Minibinder variants against a fungal methyltransferase

The starting design was a 65-residue minibinder that lay with its third strand against a strand of the target, an S-adenosyl-L-methionine-dependent methyltransferase from sordariomyceta. All structures and binding effects described here were computed, and none was tested by experiment.

Target sequence: MSDLSLIEEIPERLDEQHIFTTKTLGFLIHPNIPTTSPTLKIADIGTGTGIWLLDIARSLPPTCQLTGFDVTSSAFLPPQVRPPNVTFKLQDMFLPFPDSEKGTYDLVAVRFVSSATPRAEWARAIENLMTLLKPGGWLQWIDSCNFSLYNSVAGTSRAACQEIYDGLEPLRSKDDIVIGLMMREQKNVRRVDKFRELGLVHVHEDVFSTDRLQDPGLQLREKGTRNIITCFLGCLEELVGVAGGWSKERIETVKGEAMSEIDQGVYHTLDQVCIIGRKPV

Starting design: MVKNYKVKIINEFIVEVYNYGGLYDEEQLEELKKIVEKLTGRKVKKRYTYFDEDGIYVQVFKLKE

Computed backbone of the complex, before any changes:
Amino acid sequence: MSDLSLIEEIPERLDEQHIFTTKTLGFLIHPNIPTTSPTLKIADIGTGTGIWLLDIARSLPPTCQLTGFDVTSSAFLPPQVRPPNVTFKLQDMFLPFPDSEKGTYDLVAVRFVSSATPRAEWARAIENLMTLLKPGGWLQWIDSCNFSLYNSVAGTSRAACQEIYDGLEPLRSKDDIVIGLMMREQKNVRRVDKFRELGLVHVHEDVFSTDRLQDPGLQLREKGTRNIITCFLGCLEELVGVAGGWSKERIETVKGEAMSEIDQGVYHTLDQVCIIGRKPV
Amino acid sequence: MVKNYKVKIINEFIVEVYNYGGLYDEEQLEELKKIVEKLTGRKVKKRYTYFDEDGIYVQVFKLKE
């Protein structure tokens, strides 16, 4: 089993990731994207639990139409907890959308799909998502890079957290997939360039950093580091039983050590890259 | 090219630039980087953006030691 698309995500971790990401960016919808229409139609691609849509629904008129798409329905909220204007649909973002969806959206939003999207497929994914947009509609894509570890207390260890991150290297090089993890920036492999090449206009890339969340007393820093290390430990499960040395027992041991290091003040920084572009009118 | 900004020197390694005129594109961000490097005499190690409580984009430049 080496298909990263099968990495399981715990709903509580996804909801925490959403909170951490939202605090890092300071917005749900990029400020340059117009949201004044009372009848906006918005798609959330890879919606998961739908938590981004639920937050959007709190601040938009109920006359807006909010649709979440995912390849699985297992995380979709039950109807009794959905706002009336929120709908969920099964859809693979790499397959053509139904004709009834095409050309109808004011905003298509995508978050945290890079771990399932080889760089060779970015153009195809962007082209397919663009088919959903009205003329003048916007695509917003948020994903992560530039993970780094630090000690906030001199003399303490980060060796276990570092081992977990370093252990992901075989997964990072497979099929040129990035798992929130671009070990180094590579200027020729940016989604912002694909947005421009494919004809989106008003293209902007903004890089946000969890570094702003390092103020003393912010429990979000500690929670965020536990969250991403837990995600990495889940990714390491793909390497269990593969030559070169991960076992279930080693993962459990290093998990305990890493959580102790975080208790002692180990923290991460991570860049959240937000890219927006507008379909020509 | 870059307009309508305010520089705040936080310390010898961190400079914040408040952008009151909207988003900068890549060319403008590179111009801003050069302005910060000239002002401080240090090379930029890392840049990121945050959106403050008043809705102002802030470019954070971390400088090389």

The binder's T49 formed a backbone hydrogen bond with target V207, while its neighbors Y48, Y50 and F51 covered target residues including F208, R212 and P31. Binder L23, in a loop, rested against target H30, N32 and H204. In the binder's first helix, E26 formed a salt bridge with target R190 and sat near the like charge of target E205.

The first candidate combined E26Y with Y57W and was expected to be a weaker binder than the start. It removed both the charge that paired with target R190 and the fourth-strand tyrosine that hydrogen-bonded to target H30. The variant could not be placed reliably on the target, and neither change could be blamed alone. The start remained the working design.

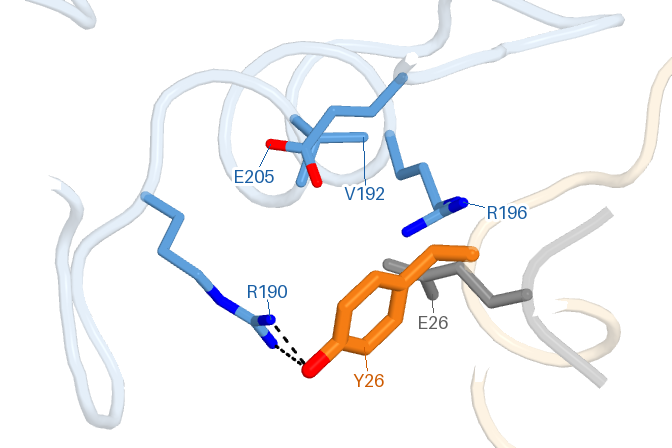
E26Y near target R190, V192, R196 and E205, with the old side chain gray, the new one orange and target residues blue. In every panel, a dashed line is a polar contact in that particular model; the text follows the consensus of the predictions, so the two can differ.

E26I gave a large predicted gain. The isoleucine gave up the salt bridge but nestled against target V192, R196, V203 and H204, and its backbone hydrogen-bonded to that of V203. Nonpolar packing and relief of the repulsion from target E205 probably outweighed the lost charge pair. Elsewhere, binder E16 gained a salt bridge with target R212, while binder K46 lost its own with target D271. This became the working design.

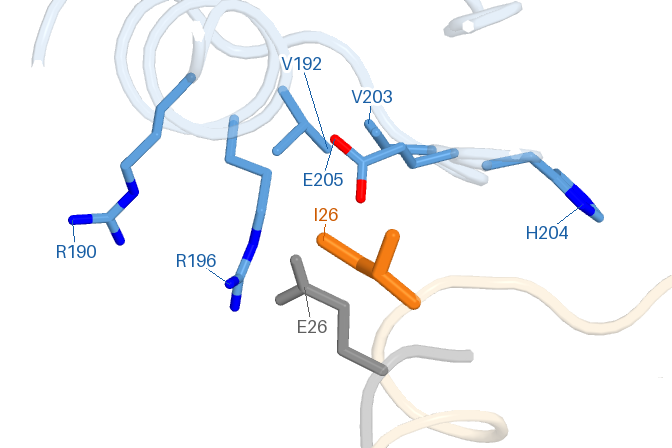
E26I with target R190, V192, R196, V203, H204 and E205.

Together, Y24F and Q59L were predicted to destabilize the complex greatly. The binder's loop residue Y24 had made a backbone hydrogen bond to target H204, and its fourth-strand Q59 had only grazed target D206. No dependable binding arrangement emerged. The old contacts do not explain this, since phenylalanine could make the same backbone bond.

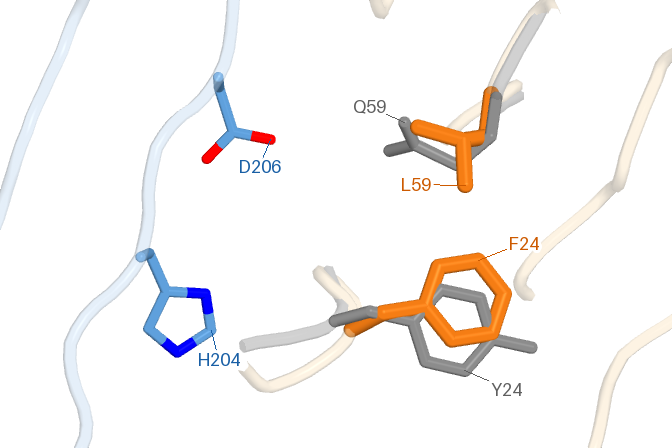
Y24F and Q59L laid onto the earlier pose, beside target H204 and D206.

L29Q, in the first helix, produced a predicted loss. The leucine had only brushed target E205, whereas the glutamine hydrogen-bonded to its backbone. Other polar contacts appeared, but binder T49 lost a hydrogen bond to target D206. The new bonds may not have repaid that loss and the cost of taking an amide out of water.

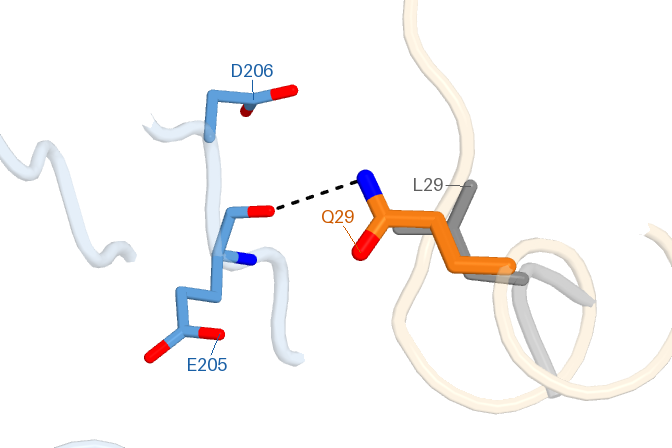
L29Q beside target E205 and D206.

The candidate carrying I26Y was expected to be a much weaker binder. It replaced the isoleucine fitted against target V192, R196, V203 and H204, and its position on the target became uncertain. Both candidates with tyrosine here behaved this way, suggesting that the patch suited a compact aliphatic group better than a bulky ring.

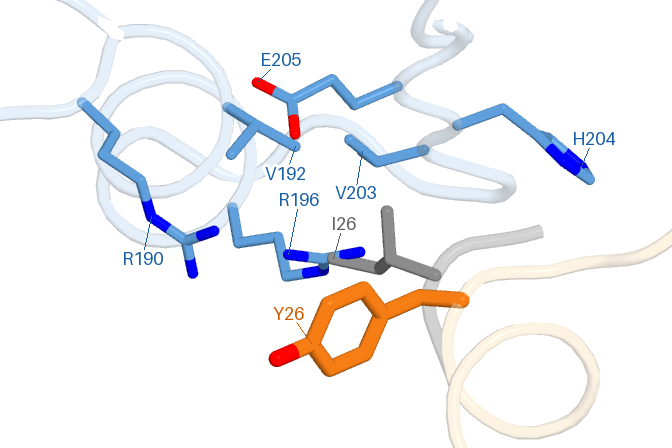
I26Y with target R190, V192, R196, V203, H204 and E205.

With L23K came a large predicted loss. In the working design this loop leucine lay against target H30 and P31, and the lysine variant found no reliable placement. Those rings offer surface for packing but no negative charge, so a lysine was probably poorly accommodated.

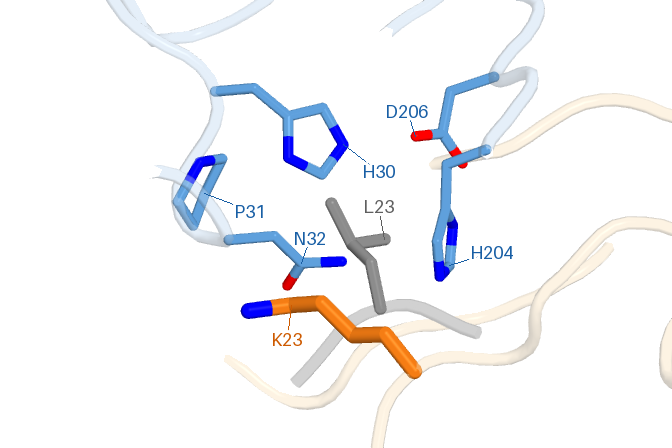
L23K near target H30, P31, N32, H204 and D206.

T49S left predicted binding about the same. Serine preserved the hydrogen bond to target D206, the backbone pairing with V207 and the contact with F208, although it no longer packed against D206. Contacts elsewhere were both gained and lost. The threonine's methyl group thus appeared dispensable, but the working design kept T49.

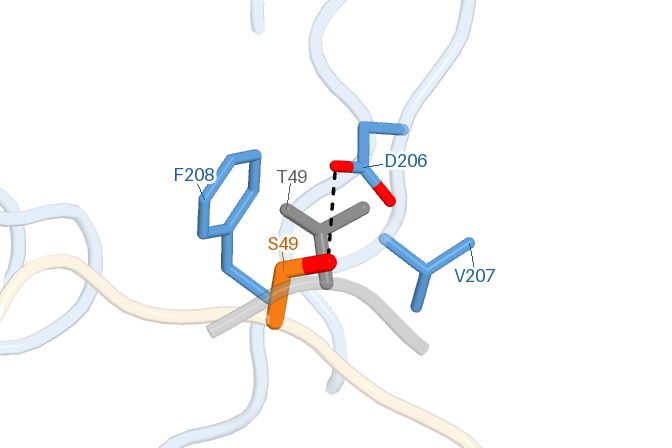
T49S beside target D206, V207 and F208.

Pairing E16Y with T49I was predicted to destabilize the complex severely. The changes removed the second-strand charge that paired with target R212 and the third-strand hydroxyl that bonded to target D206. The model gave no trustworthy new contacts, and either removal, or both, could have been responsible.

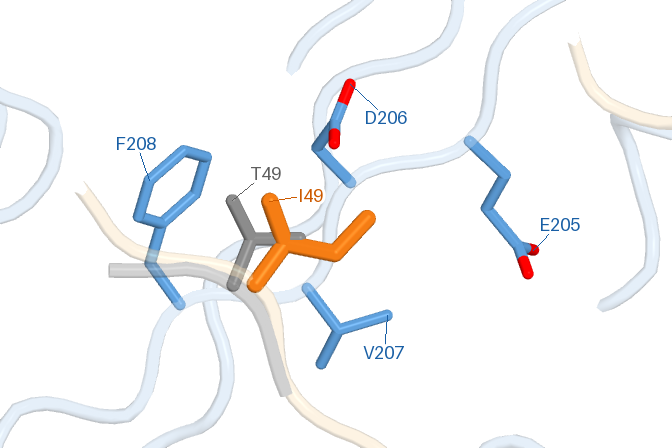
T49I laid onto the earlier pose, with target E205, D206, V207 and F208.

L23R was expected to make a far weaker binder. The leucine that had covered target H30 and P31 was gone, and the binding arrangement was again unresolved. Alongside the lysine result, this suggested that a long, positively charged side chain did not suit this loop position.

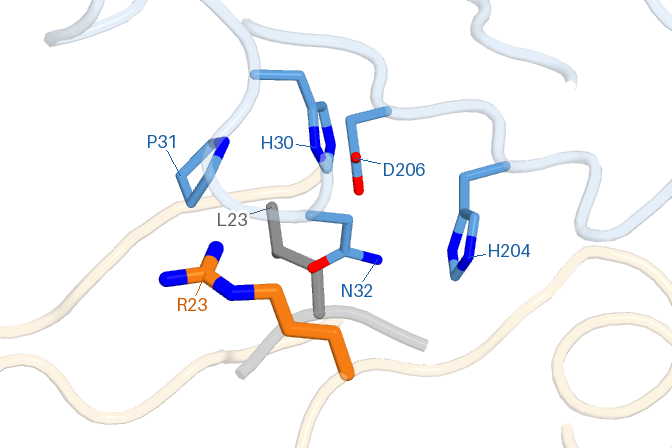
L23R near target H30, P31, N32, H204 and D206.

The adjacent changes Y48L and T49Y brought a large predicted loss. Binder Y48 had lain across target V207, S209 and D271, with binder T49 held close to target D206 and F208. The variant had no convincing fit. Leucine may have covered too little surface, or tyrosine may have crowded the paired strands, but the effects could not be separated.

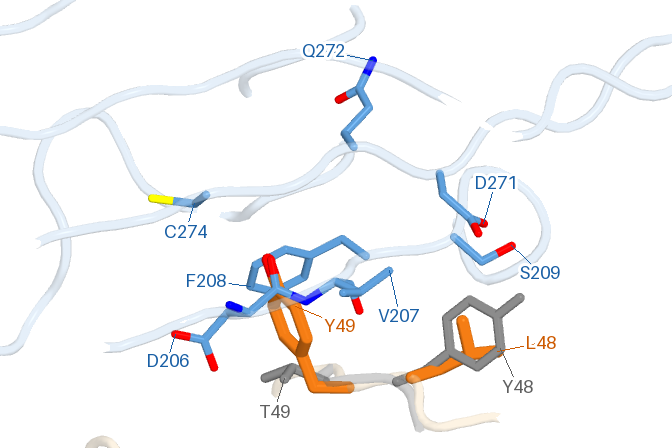
Y48L and T49Y laid onto the earlier pose, near target D206, V207, F208, S209 and D271.

A candidate with R47H and Y48Q was expected to bind much more weakly. On the binder's third strand, R47 had formed a salt bridge with target E205 and a hydrogen bond to its backbone, whereas the shorter, mostly neutral histidine scarcely reached it. Binder Q48 hydrogen-bonded to target D271 but lacked the tyrosine's packing. Either difference could have contributed.

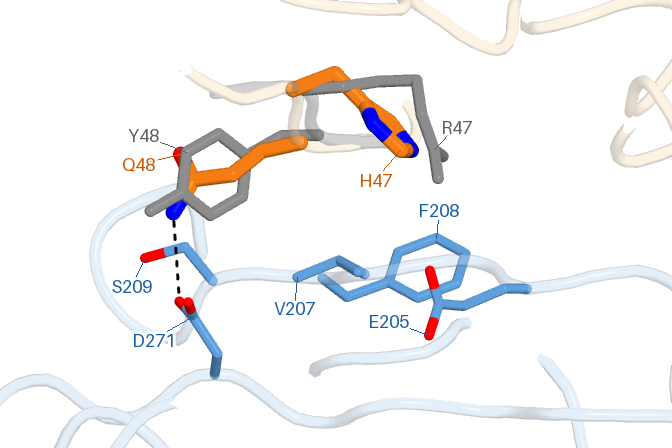
R47H and Y48Q with target E205, V207, F208, S209 and D271.

On its own, Y48N was predicted to destabilize the complex. Asparagine made only glancing contact with target V207, S209 and D271, where the ring had packed, and binder T49 lost its hydrogen bond to target D206. A broad side chain here seemed to supply contact and perhaps steady its neighbor.

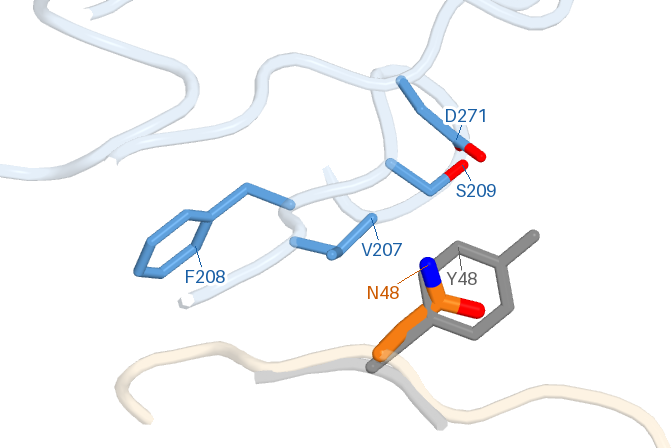
Y48N with target V207, F208, S209 and D271.

L23I yielded a predicted gain. Isoleucine retained the contacts with target H30 and P31 and also reached N32. Binder F51 came to rest on target F208, and binder Y57 exchanged contact with target P31 for a hydrogen bond to target D206. A differently branched but still nonpolar side chain may have let the binder settle better. L23I joined E26I in the working design.

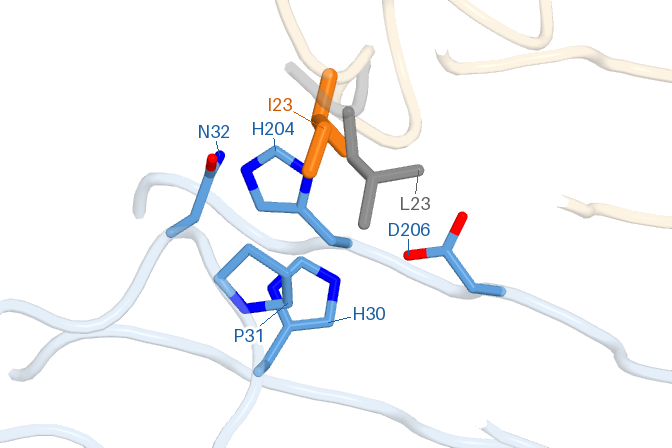
L23I near target H30, P31, N32, H204 and D206.

E27D and L29I, both in the first helix, were together predicted to stabilize the complex. The shorter aspartate kept the glutamate's salt bridge with target R196. Binder I29 had no consistent target contact where leucine had skimmed target E205, and binder I23 no longer packed against target N32. These contacts do not explain the gain, and neither change can be credited alone. Both were carried forward.

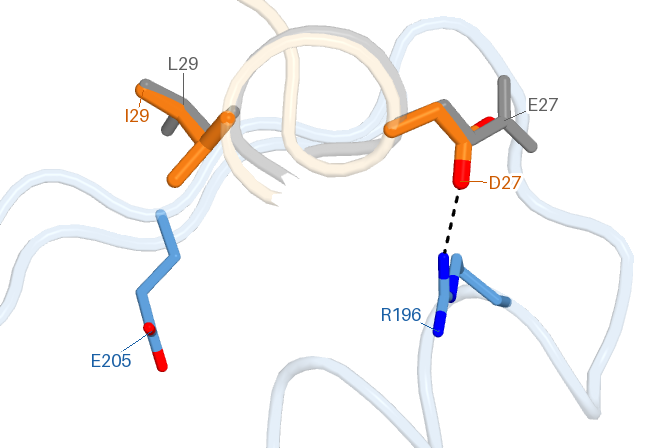
E27D and L29I with target R196 and E205.

The best design overall carried L23I, E26I, E27D and L29I. Its interface was modeled with confidence, and it was expected to be a much stronger binder than the start.

Final design: MVKNYKVKIINEFIVEVYNYGGIYDIDQIEELKKIVEKLTGRKVKKRYTYFDEDGIYVQVFKLKE

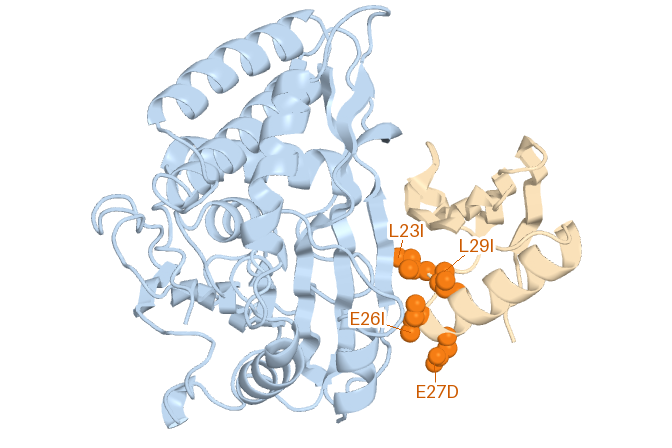
The whole final complex, with the target pale blue, the binder pale orange and side chains that differ from the start as orange spheres.

Against this target, the predictions favored compact nonpolar side chains at binder position 26, facing target V192, R196 and V203, and at position 23, facing target H30 and P31. Isoleucine did best among those tried at both. They also favored keeping the binder's third strand paired with target V207, with arginine at 47 for target E205, tyrosine at 48 across target V207, S209 and D271, and a small hydroxyl-bearing residue at 49 for target D206. The best design retained an acid at 27 opposite target R196. The predictions argued against glutamate or tyrosine at binder position 26, long positive side chains at 23, glutamine at 29 and a small polar residue at 48.